# Fitting an antibody to a sulfur carrier protein

How does an antibody hold a surface where oily side chains, polar groups and exposed backbone lie side by side? Covering the oily parts is favorable, but every polar group stripped of water needs a new partner. Here that problem is posed by the sulfur carrier subunit of molybdopterin synthase from Gammaproteobacteria, or possibly one domain of it.

The target sequence: MIKVLFFGRLGDIAGAEERKVSVPEQVRTVDDLRQLLGEDGEALAKALNEPQVMVAVNQDLVEWDHVFEDEDEVAFLPPVTGG

The starting antibody Fv: VH: EVQLVESGGGLVQPGGSLRLSCAASGYTFSDSQLHWVRQAPGKGLEWIGGIDLPYKIRIFSPKFKGRFTISADTSKNTAYLQMNSLRAEDTAVYYCARVDVETMDFYWGQGTLVTVSS VL: DIQMTQSPSSLSASVGDRVTITCRASSSDEYNEVHWYQQKPGKAPKLLIYSDDNLESGVPSRFSGSRSGTDFTLTISSLQPEDFATYYCQQYDYGWTFGQGTKVEIK

The predicted pose of the binder on its target:
Amino acid sequence: MIKVLFFGRLGDIAGAEERKVSVPEQVRTVDDLRQLLGEDGEALAKALNEPQVMVAVNQDLVEWDHVFEDEDEVAFLPPVTGG
Amino acid sequence: EVQLVESGGGLVQPGGSLRLSCAASGYTFSDSQLHWVRQAPGKGLEWIGGIDLPYKIRIFSPKFKGRFTISADTSKNTAYLQMNSLRAEDTAVYYCARVDVETMDFYWGQGTLVTVSS
Amino acid sequence: DIQMTQSPSSLSASVGDRVTITCRASSSDEYNEVHWYQQKPGKAPKLLIYSDDNLESGVPSRFSGSRSGTDFTLTISSLQPEDFATYYCQQYDYGWTFGQGTKVEIK
């Protein structure tokens, strides 16, 4: 189980600011997780794949190839400058 | 008036540690980002990292991963830079900078000098 | 991950000259904006231009900024003796990148 947070407008699109997610064994990176979450619908898939969307693990920004661990908190952040 | 005052700089031996403080006033501390930038003598500006206080997210330049940490105490309107395993090349003036995420105004402190020398 | 390539690294110019300094971002994004700073020896950087082309309060109107795609430009329309300094561009989002600086020297 991991905790997934959606900040800003991403929460509106996801329909929640927070989810608990059970991940399949083959979902290892935060990019894998982004793709898994995008299977819920086209709007969320598009939003999470927008340029400048960032990802954090346990409150630290990481690269998309970061391998998360069980019990991690993964947060998706919209662009800072807006627009 | 927005004010940022860095403190805690000084002389430290290689391998040592130092904690810098950035005391902020004149704005709502928890609604902003606060960043650390350094400048070695005669060199350019180098971003170290920052903290986004609304989202409570730390942001680090990959170069400083593992040696430096950033924290904040919102009850004191103060951000901190913890520097460990210091080396001579860490000798620099260290600045903090506040970002208003609504207006993108940037405000800089005056800097504090860190000298790493035997 | 964005790189800012600033040019030239230094220049010499006479009082009254038009000076142009360029930064190029390594990737284009509608969220990329650039700040420009002036720094004199022993002083903190001073913000001149924010968000590509907005003049900071108290900055002389001879300074201006512009953008074309991934190319960002600072212009000093008529160089003054007090403009002898080093100039930096900065992109910002969650992570920051500075250009390497342009030292402007009076001939």

HC and LC mark the binder's heavy and light chains, and residues without either label belong to the target. Numbering is sequential along each chain. All structures and outcomes here are computed, and none has been measured. Each step makes one or more swaps in the best design so far, the incumbent, and is compared with it.

## 1. LC Asp93Asn

LC Asp93, in CDR-L3, rests against Val80 and hydrogen-bonds to its backbone. Can an amide of similar shape stand in for the carboxylate?

Predicted binding is weaker, so the starting design stays. The variant cannot be placed reliably on the target. One possible reason is that a charged carboxylate accepts a backbone hydrogen bond better than a neutral amide does.

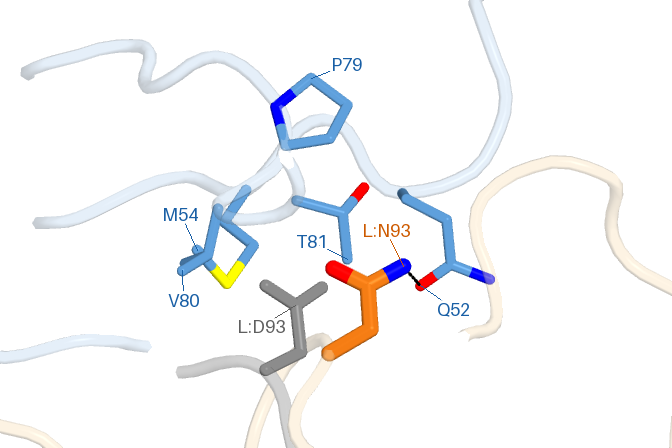
LC Asp93Asn near Pro79, Val80 and Thr81, with the old side chain gray, the new one orange and the target's residues blue. The close-ups each come from a single predicted structure, whose polar contacts are dashed; the text goes by what most predictions agree on, which may be fewer bonds.

## 2. LC Asp93Tyr

What if the same aspartate beside Val80 becomes a large aromatic residue?

This variant also ranks lower, and its position on the target is uncertain. Both replacements remove the negative charge, which suggests that the carboxylate matters in the starting design.

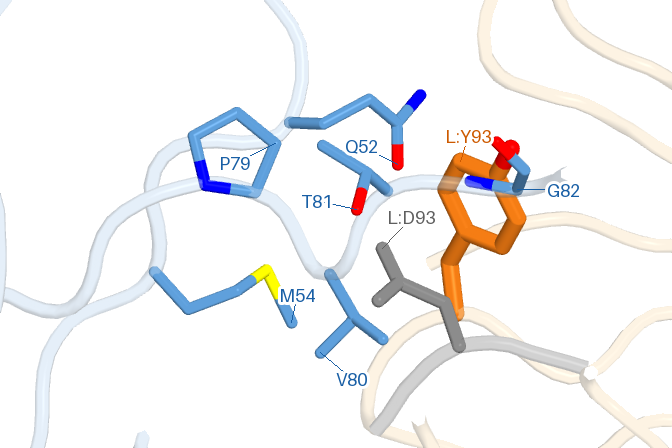
LC Asp93Tyr with Gln52, Met54 and the stretch from Pro79 to Gly82.

## 3. LC Val34His

LC Val34, in CDR-L1, has no consistent contact with the target. Does a larger, more polar side chain make any difference there?

The swap is expected to enhance affinity, and the variant becomes the incumbent. The histidine makes no consistent contact either, but the interface shifts. HC Tyr55 now touches Pro78, HC Arg58 lies against Gln59, and HC Val101 meets Val80, while LC Asp93 lets go of Val80 altogether. The effect is probably indirect, through the way the loops sit.

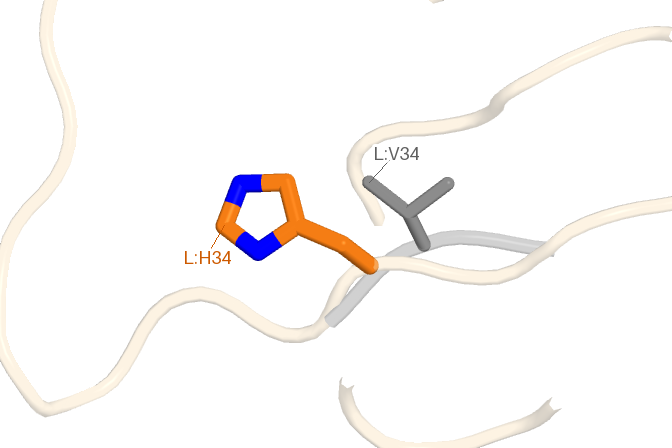
LC Val34His, with no target residue close enough to be drawn.

## 4. HC Tyr55Gln and LC Glu33Phe

HC Tyr55, in CDR-H2, covers Phe7, Leu77 and Pro78, and LC Glu33 touches Thr81. What happens when one position gives up a ring and the other acquires one?

The pair is predicted to bind far worse and is dropped. No dependable model of the complex emerges. Glutamine may be a poor cover for that nonpolar patch, but the two swaps cannot be judged separately.

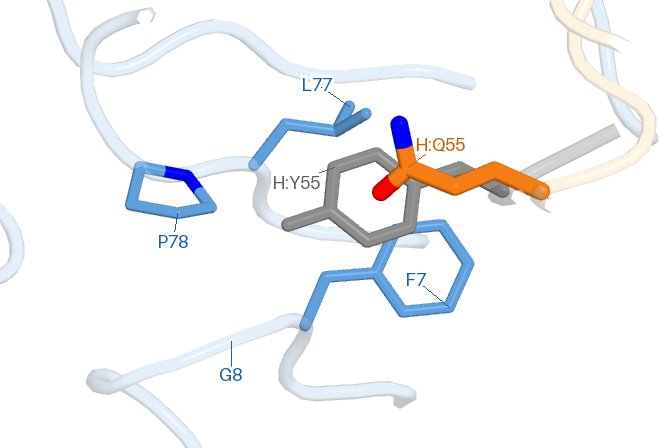
HC Tyr55Gln beside Phe7, Gly8, Leu77 and Pro78.

## 5. LC Asp29Arg

LC Asp29 hydrogen-bonds to Gln52. How much does it matter if a long, positive side chain replaces this short, negative one?

Predicted binding is about the same, and the incumbent stays. The arginine finds no lasting partner, and LC Glu33 loses touch with Thr81. The hydrogen bond seems to be worth little, perhaps because water can serve Gln52 equally well.

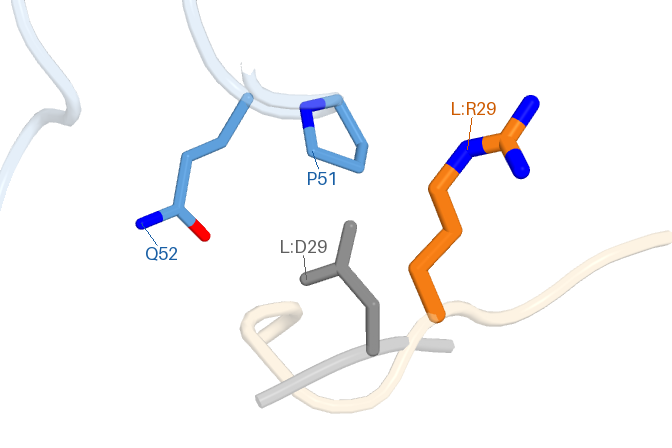
LC Asp29Arg near Pro51 and Gln52.

## 6. HC Arg58Tyr

HC Arg58 pairs its backbone with those of Gln59 and Leu61, lies against Gln59, and forms a salt bridge with Asp60. Can tyrosine fill this role?

The swap is expected to reduce affinity and is not kept. The backbone hydrogen bonds survive, but the salt bridge and the packing against Gln59 disappear. Arginine's charge and reach evidently add something beyond the backbone pairing.

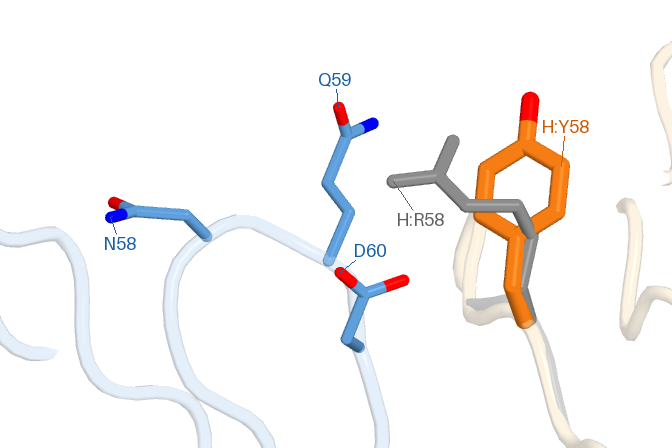
HC Arg58Tyr alongside Asn58, Gln59 and Asp60.

## 7. LC Asn32Ala and LC Tyr92Phe

LC Asn32 only grazes Gln52, and LC Tyr92 leans on Val80. What comes of trimming a polar group from each?

Predicted binding is much stronger, and both swaps enter the incumbent. LC Ala32 has no regular contact, while LC Phe92 keeps the ring against Val80. Shedding poorly paired polar groups may lower the cost of displacing water. The contacts alone do not explain so large a gain, and neither swap can claim it individually.

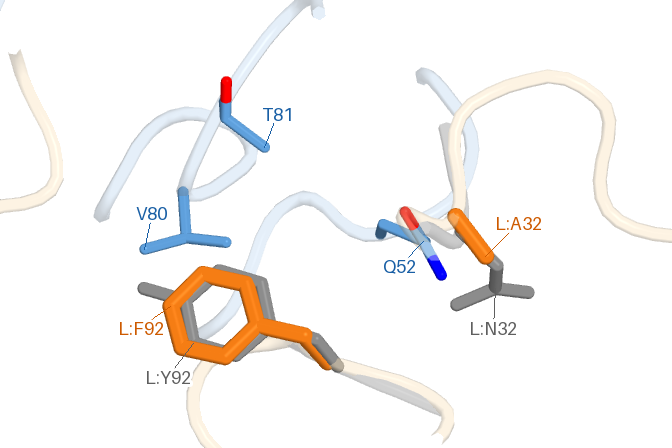
LC Tyr92Phe and LC Asn32Ala with Gln52, Val80 and Thr81.

## 8. HC Ile57Arg

HC Ile57 nestles among Phe7, Ala56, Gln59, Leu61 and Leu77. Is there a place here for arginine's long chain and charged tip?

The variant ranks far lower and is set aside, with no trustworthy placement on the target. The surroundings are mostly hydrocarbon, so the likely trouble is a bulky charge forced into a spot that suits a compact, oily side chain.

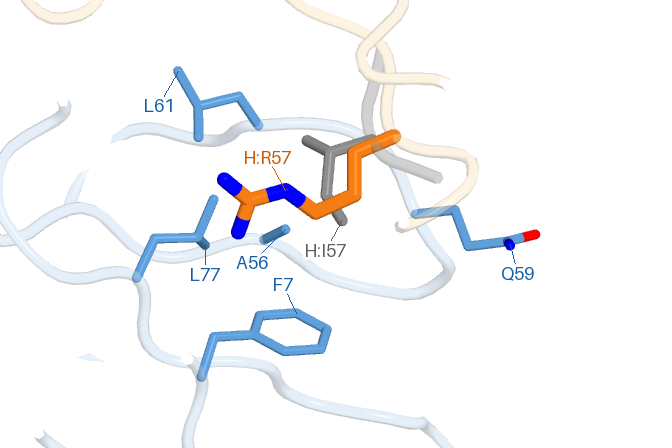
HC Ile57Arg laid onto the earlier design's pose, among Phe7, Ala56, Gln59, Leu61 and Leu77.

## 9. LC Phe92Asp

LC Phe92 presents its ring to Val80. How does a small acid fare in its place?

The swap is expected to hurt greatly, so phenylalanine remains. The modelled complex is too uncertain to read new contacts from. Tyrosine and phenylalanine both offer valine a broad nonpolar face, whereas aspartate presumably leaves it uncovered and puts a charge beside it.

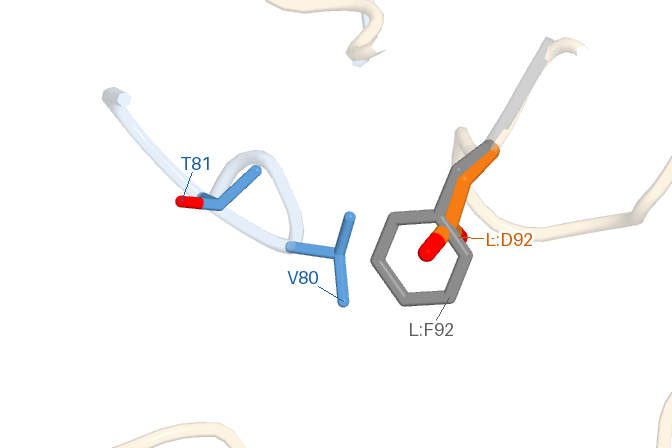
LC Phe92Asp laid onto the earlier design's pose, next to Val80 and Thr81.

## 10. HC Tyr55Leu and HC Val101Pro

HC Tyr55 spans Phe7, Leu77 and Pro78, while HC Val101, in CDR-H3, touches Val80. Are other nonpolar residues interchangeable with these?

Together the swaps are predicted to bind much worse, and neither is kept. The leucine reaches only Phe7, and the proline leaves Val80 and just brushes Thr81 and Gly82. LC Tyr94 gains contact with Leu61, but HC Ile57 loses Phe7. Packing thins at both swapped positions, and either could be responsible.

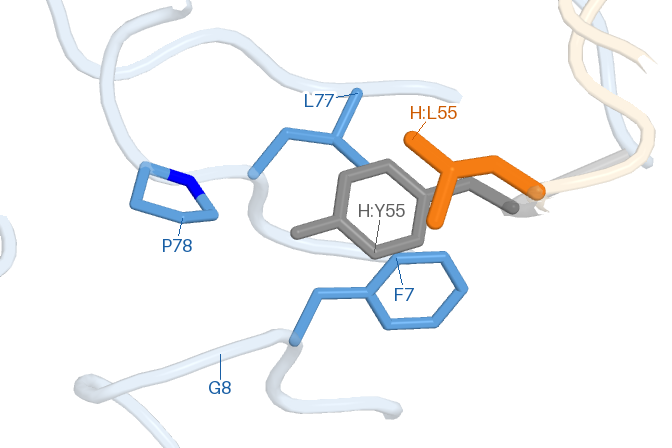
HC Tyr55Leu with Phe7, Gly8, Leu77 and Pro78.

## 11. LC Tyr94Trp

LC Tyr94 lies against Met54, Leu77 and Val80 and hydrogen-bonds to the backbone of Pro78. What does a larger ring system do here?

It is expected to reduce affinity, so tyrosine stays. Tryptophan keeps all those interactions, and LC Asp93 even recovers its hydrogen bond to the Val80 backbone. The contacts do not account for the loss, though the bulkier ring may fit less comfortably.

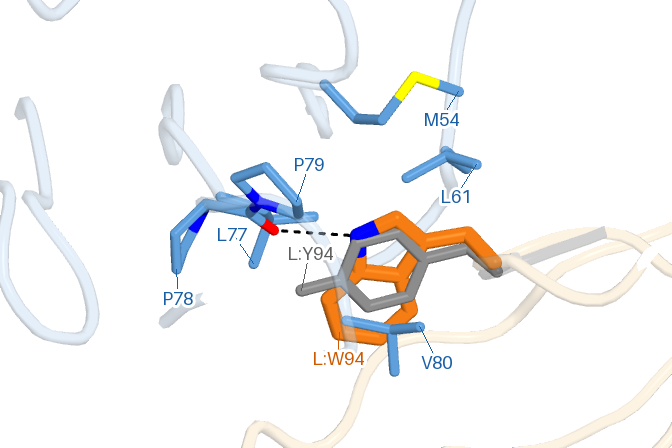
LC Tyr94Trp among Met54, Leu61 and the stretch from Leu77 to Val80.

## 12. LC Gly95Leu

LC Gly95 has no side chain and no steady hold on the target. What follows from putting a branched hydrocarbon there?

The variant ranks higher and takes over as the incumbent. The leucine makes only glancing contact with Leu61. That may extend the nonpolar interface a little, and replacing a flexible glycine may also steady CDR-L3.

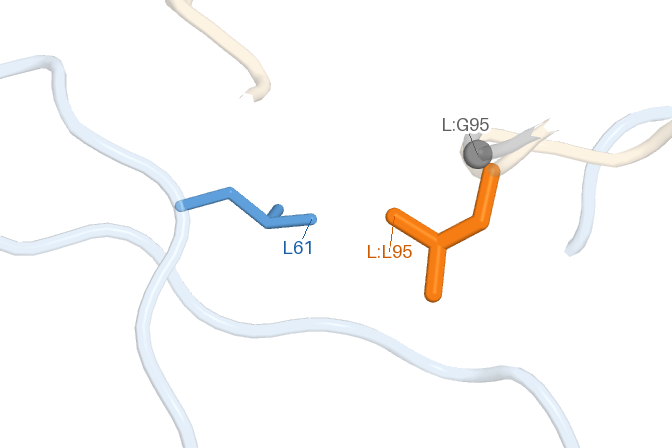
LC Gly95Leu near Leu61.

## 13. LC Glu33Asp

In the incumbent, LC Glu33 just skims Gly82. Does shortening it by one carbon matter?

Predicted binding is essentially unchanged, and glutamate is retained. The aspartate lightly touches Thr81 instead. With the charge preserved and either contact marginal, there is probably little to gain or lose.

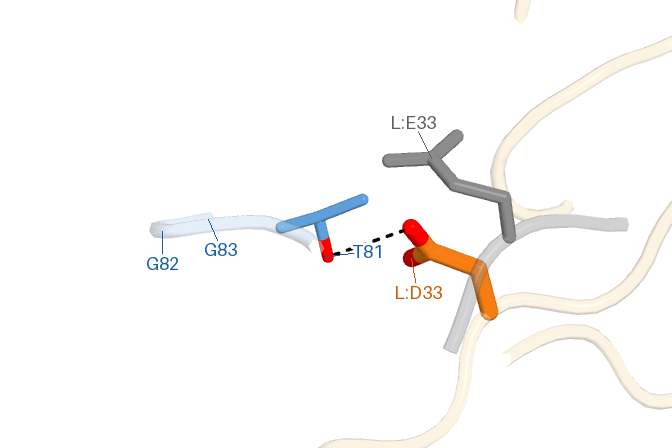
LC Glu33Asp near Thr81, Gly82 and Gly83.

## 14. HC Tyr55Lys

HC Tyr55 still covers Phe7, Leu77 and Pro78. Can the hydrocarbon stem of lysine do the work of the ring?

Predicted binding is far weaker, and the incumbent stands. Lysine reaches Phe7 and Leu77 but misses Pro78. HC Lys56 loses its backbone hydrogen bond to Gln59, HC Ile57 loses Phe7, and HC Met104 loses Gly82, although LC Glu33 now touches and hydrogen-bonds to Thr81. A thin, charged side chain seems ill suited to this broad nonpolar patch.

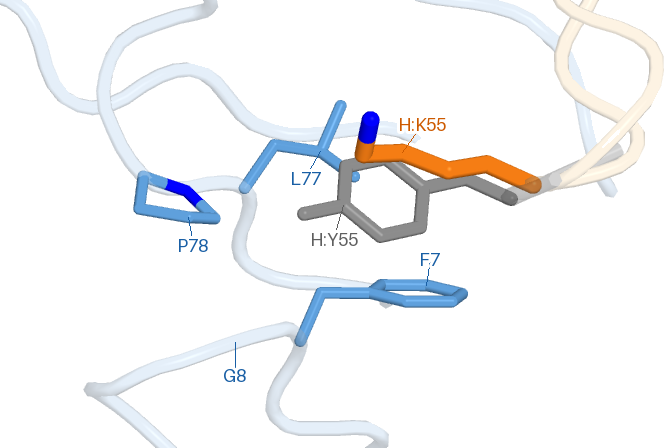
HC Tyr55Lys beside Phe7, Gly8, Leu77 and Pro78.

## 15. HC Tyr55Leu

What about leucine, this time on its own, in place of the ring over Phe7, Leu77 and Pro78?

The swap is expected to hurt and is not adopted. Leucine touches only Phe7, HC Ile57 again loses that residue, and HC Lys56 loses its bond to Gln59. The penalty is smaller than with lysine, plausibly because no charge is introduced. Every replacement tried here lacks the ring, which appears both to cover the patch and to help seat its CDR-H2 neighbors.

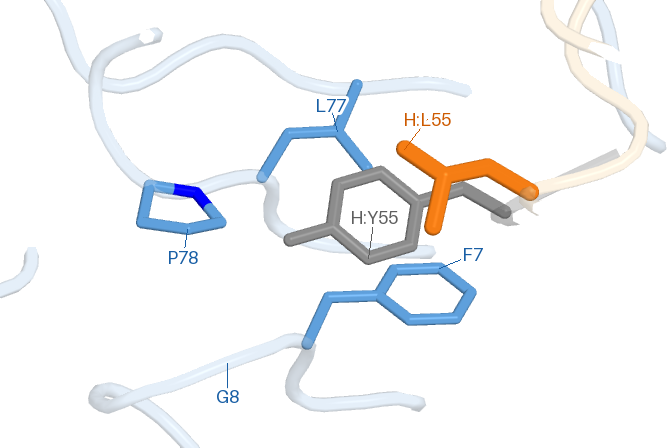
HC Tyr55Leu near Phe7, Gly8, Leu77 and Pro78.

## What this target wants

The best design overall is the incumbent from step 12: VH: EVQLVESGGGLVQPGGSLRLSCAASGYTFSDSQLHWVRQAPGKGLEWIGGIDLPYKIRIFSPKFKGRFTISADTSKNTAYLQMNSLRAEDTAVYYCARVDVETMDFYWGQGTLVTVSS VL: DIQMTQSPSSLSASVGDRVTITCRASSSDEYAEHHWYQQKPGKAPKLLIYSDDNLESGVPSRFSGSRSGTDFTLTISSLQPEDFATYYCQQFDYLWTFGQGTKVEIK

It carries LC Asn32Ala, LC Val34His, LC Tyr92Phe and LC Gly95Leu. It is predicted to bind far better than the starting design, and its interface is modelled with confidence.

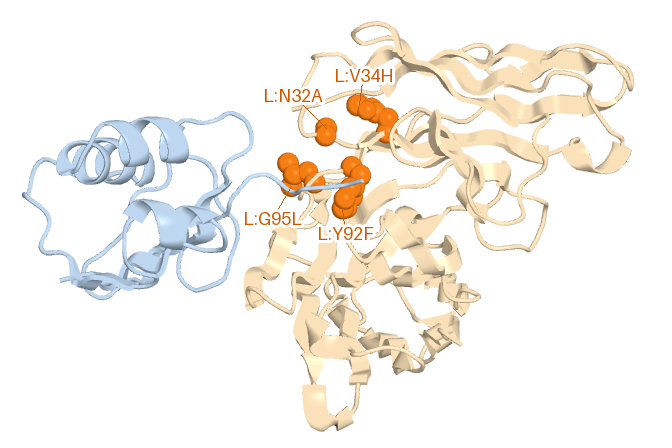
The whole final complex, with the target pale blue, the binder pale orange and the side chains that differ from the start as orange spheres.

The predictions favor an interface anchored by CDR-H2 and CDR-L3. CDR-H2 needs a broad ring at HC 55 over Phe7, Leu77 and Pro78, and a compact hydrophobic residue at HC 57. At HC 58, arginine adds a salt bridge with Asp60 to the backbone pairing. CDR-L3 needs an aromatic ring at LC 92 against Val80, and tyrosine at LC 94 to cover Met54, Leu77 and Val80 while bonding to the Pro78 backbone.

Around these anchors, the predictions favor histidine at LC 34, leucine at LC 95, and alanine at LC 32 together with phenylalanine at LC 92. Aspartate is preferred at LC 93, though it was varied only in the starting design. LC 29 and LC 33 each tolerate the single swap tried there.

By the same predictions, avoid putting a charge at HC 55, HC 57 or LC 92, removing the ring at HC 55 or the salt bridge at HC 58, and enlarging LC 94 to tryptophan.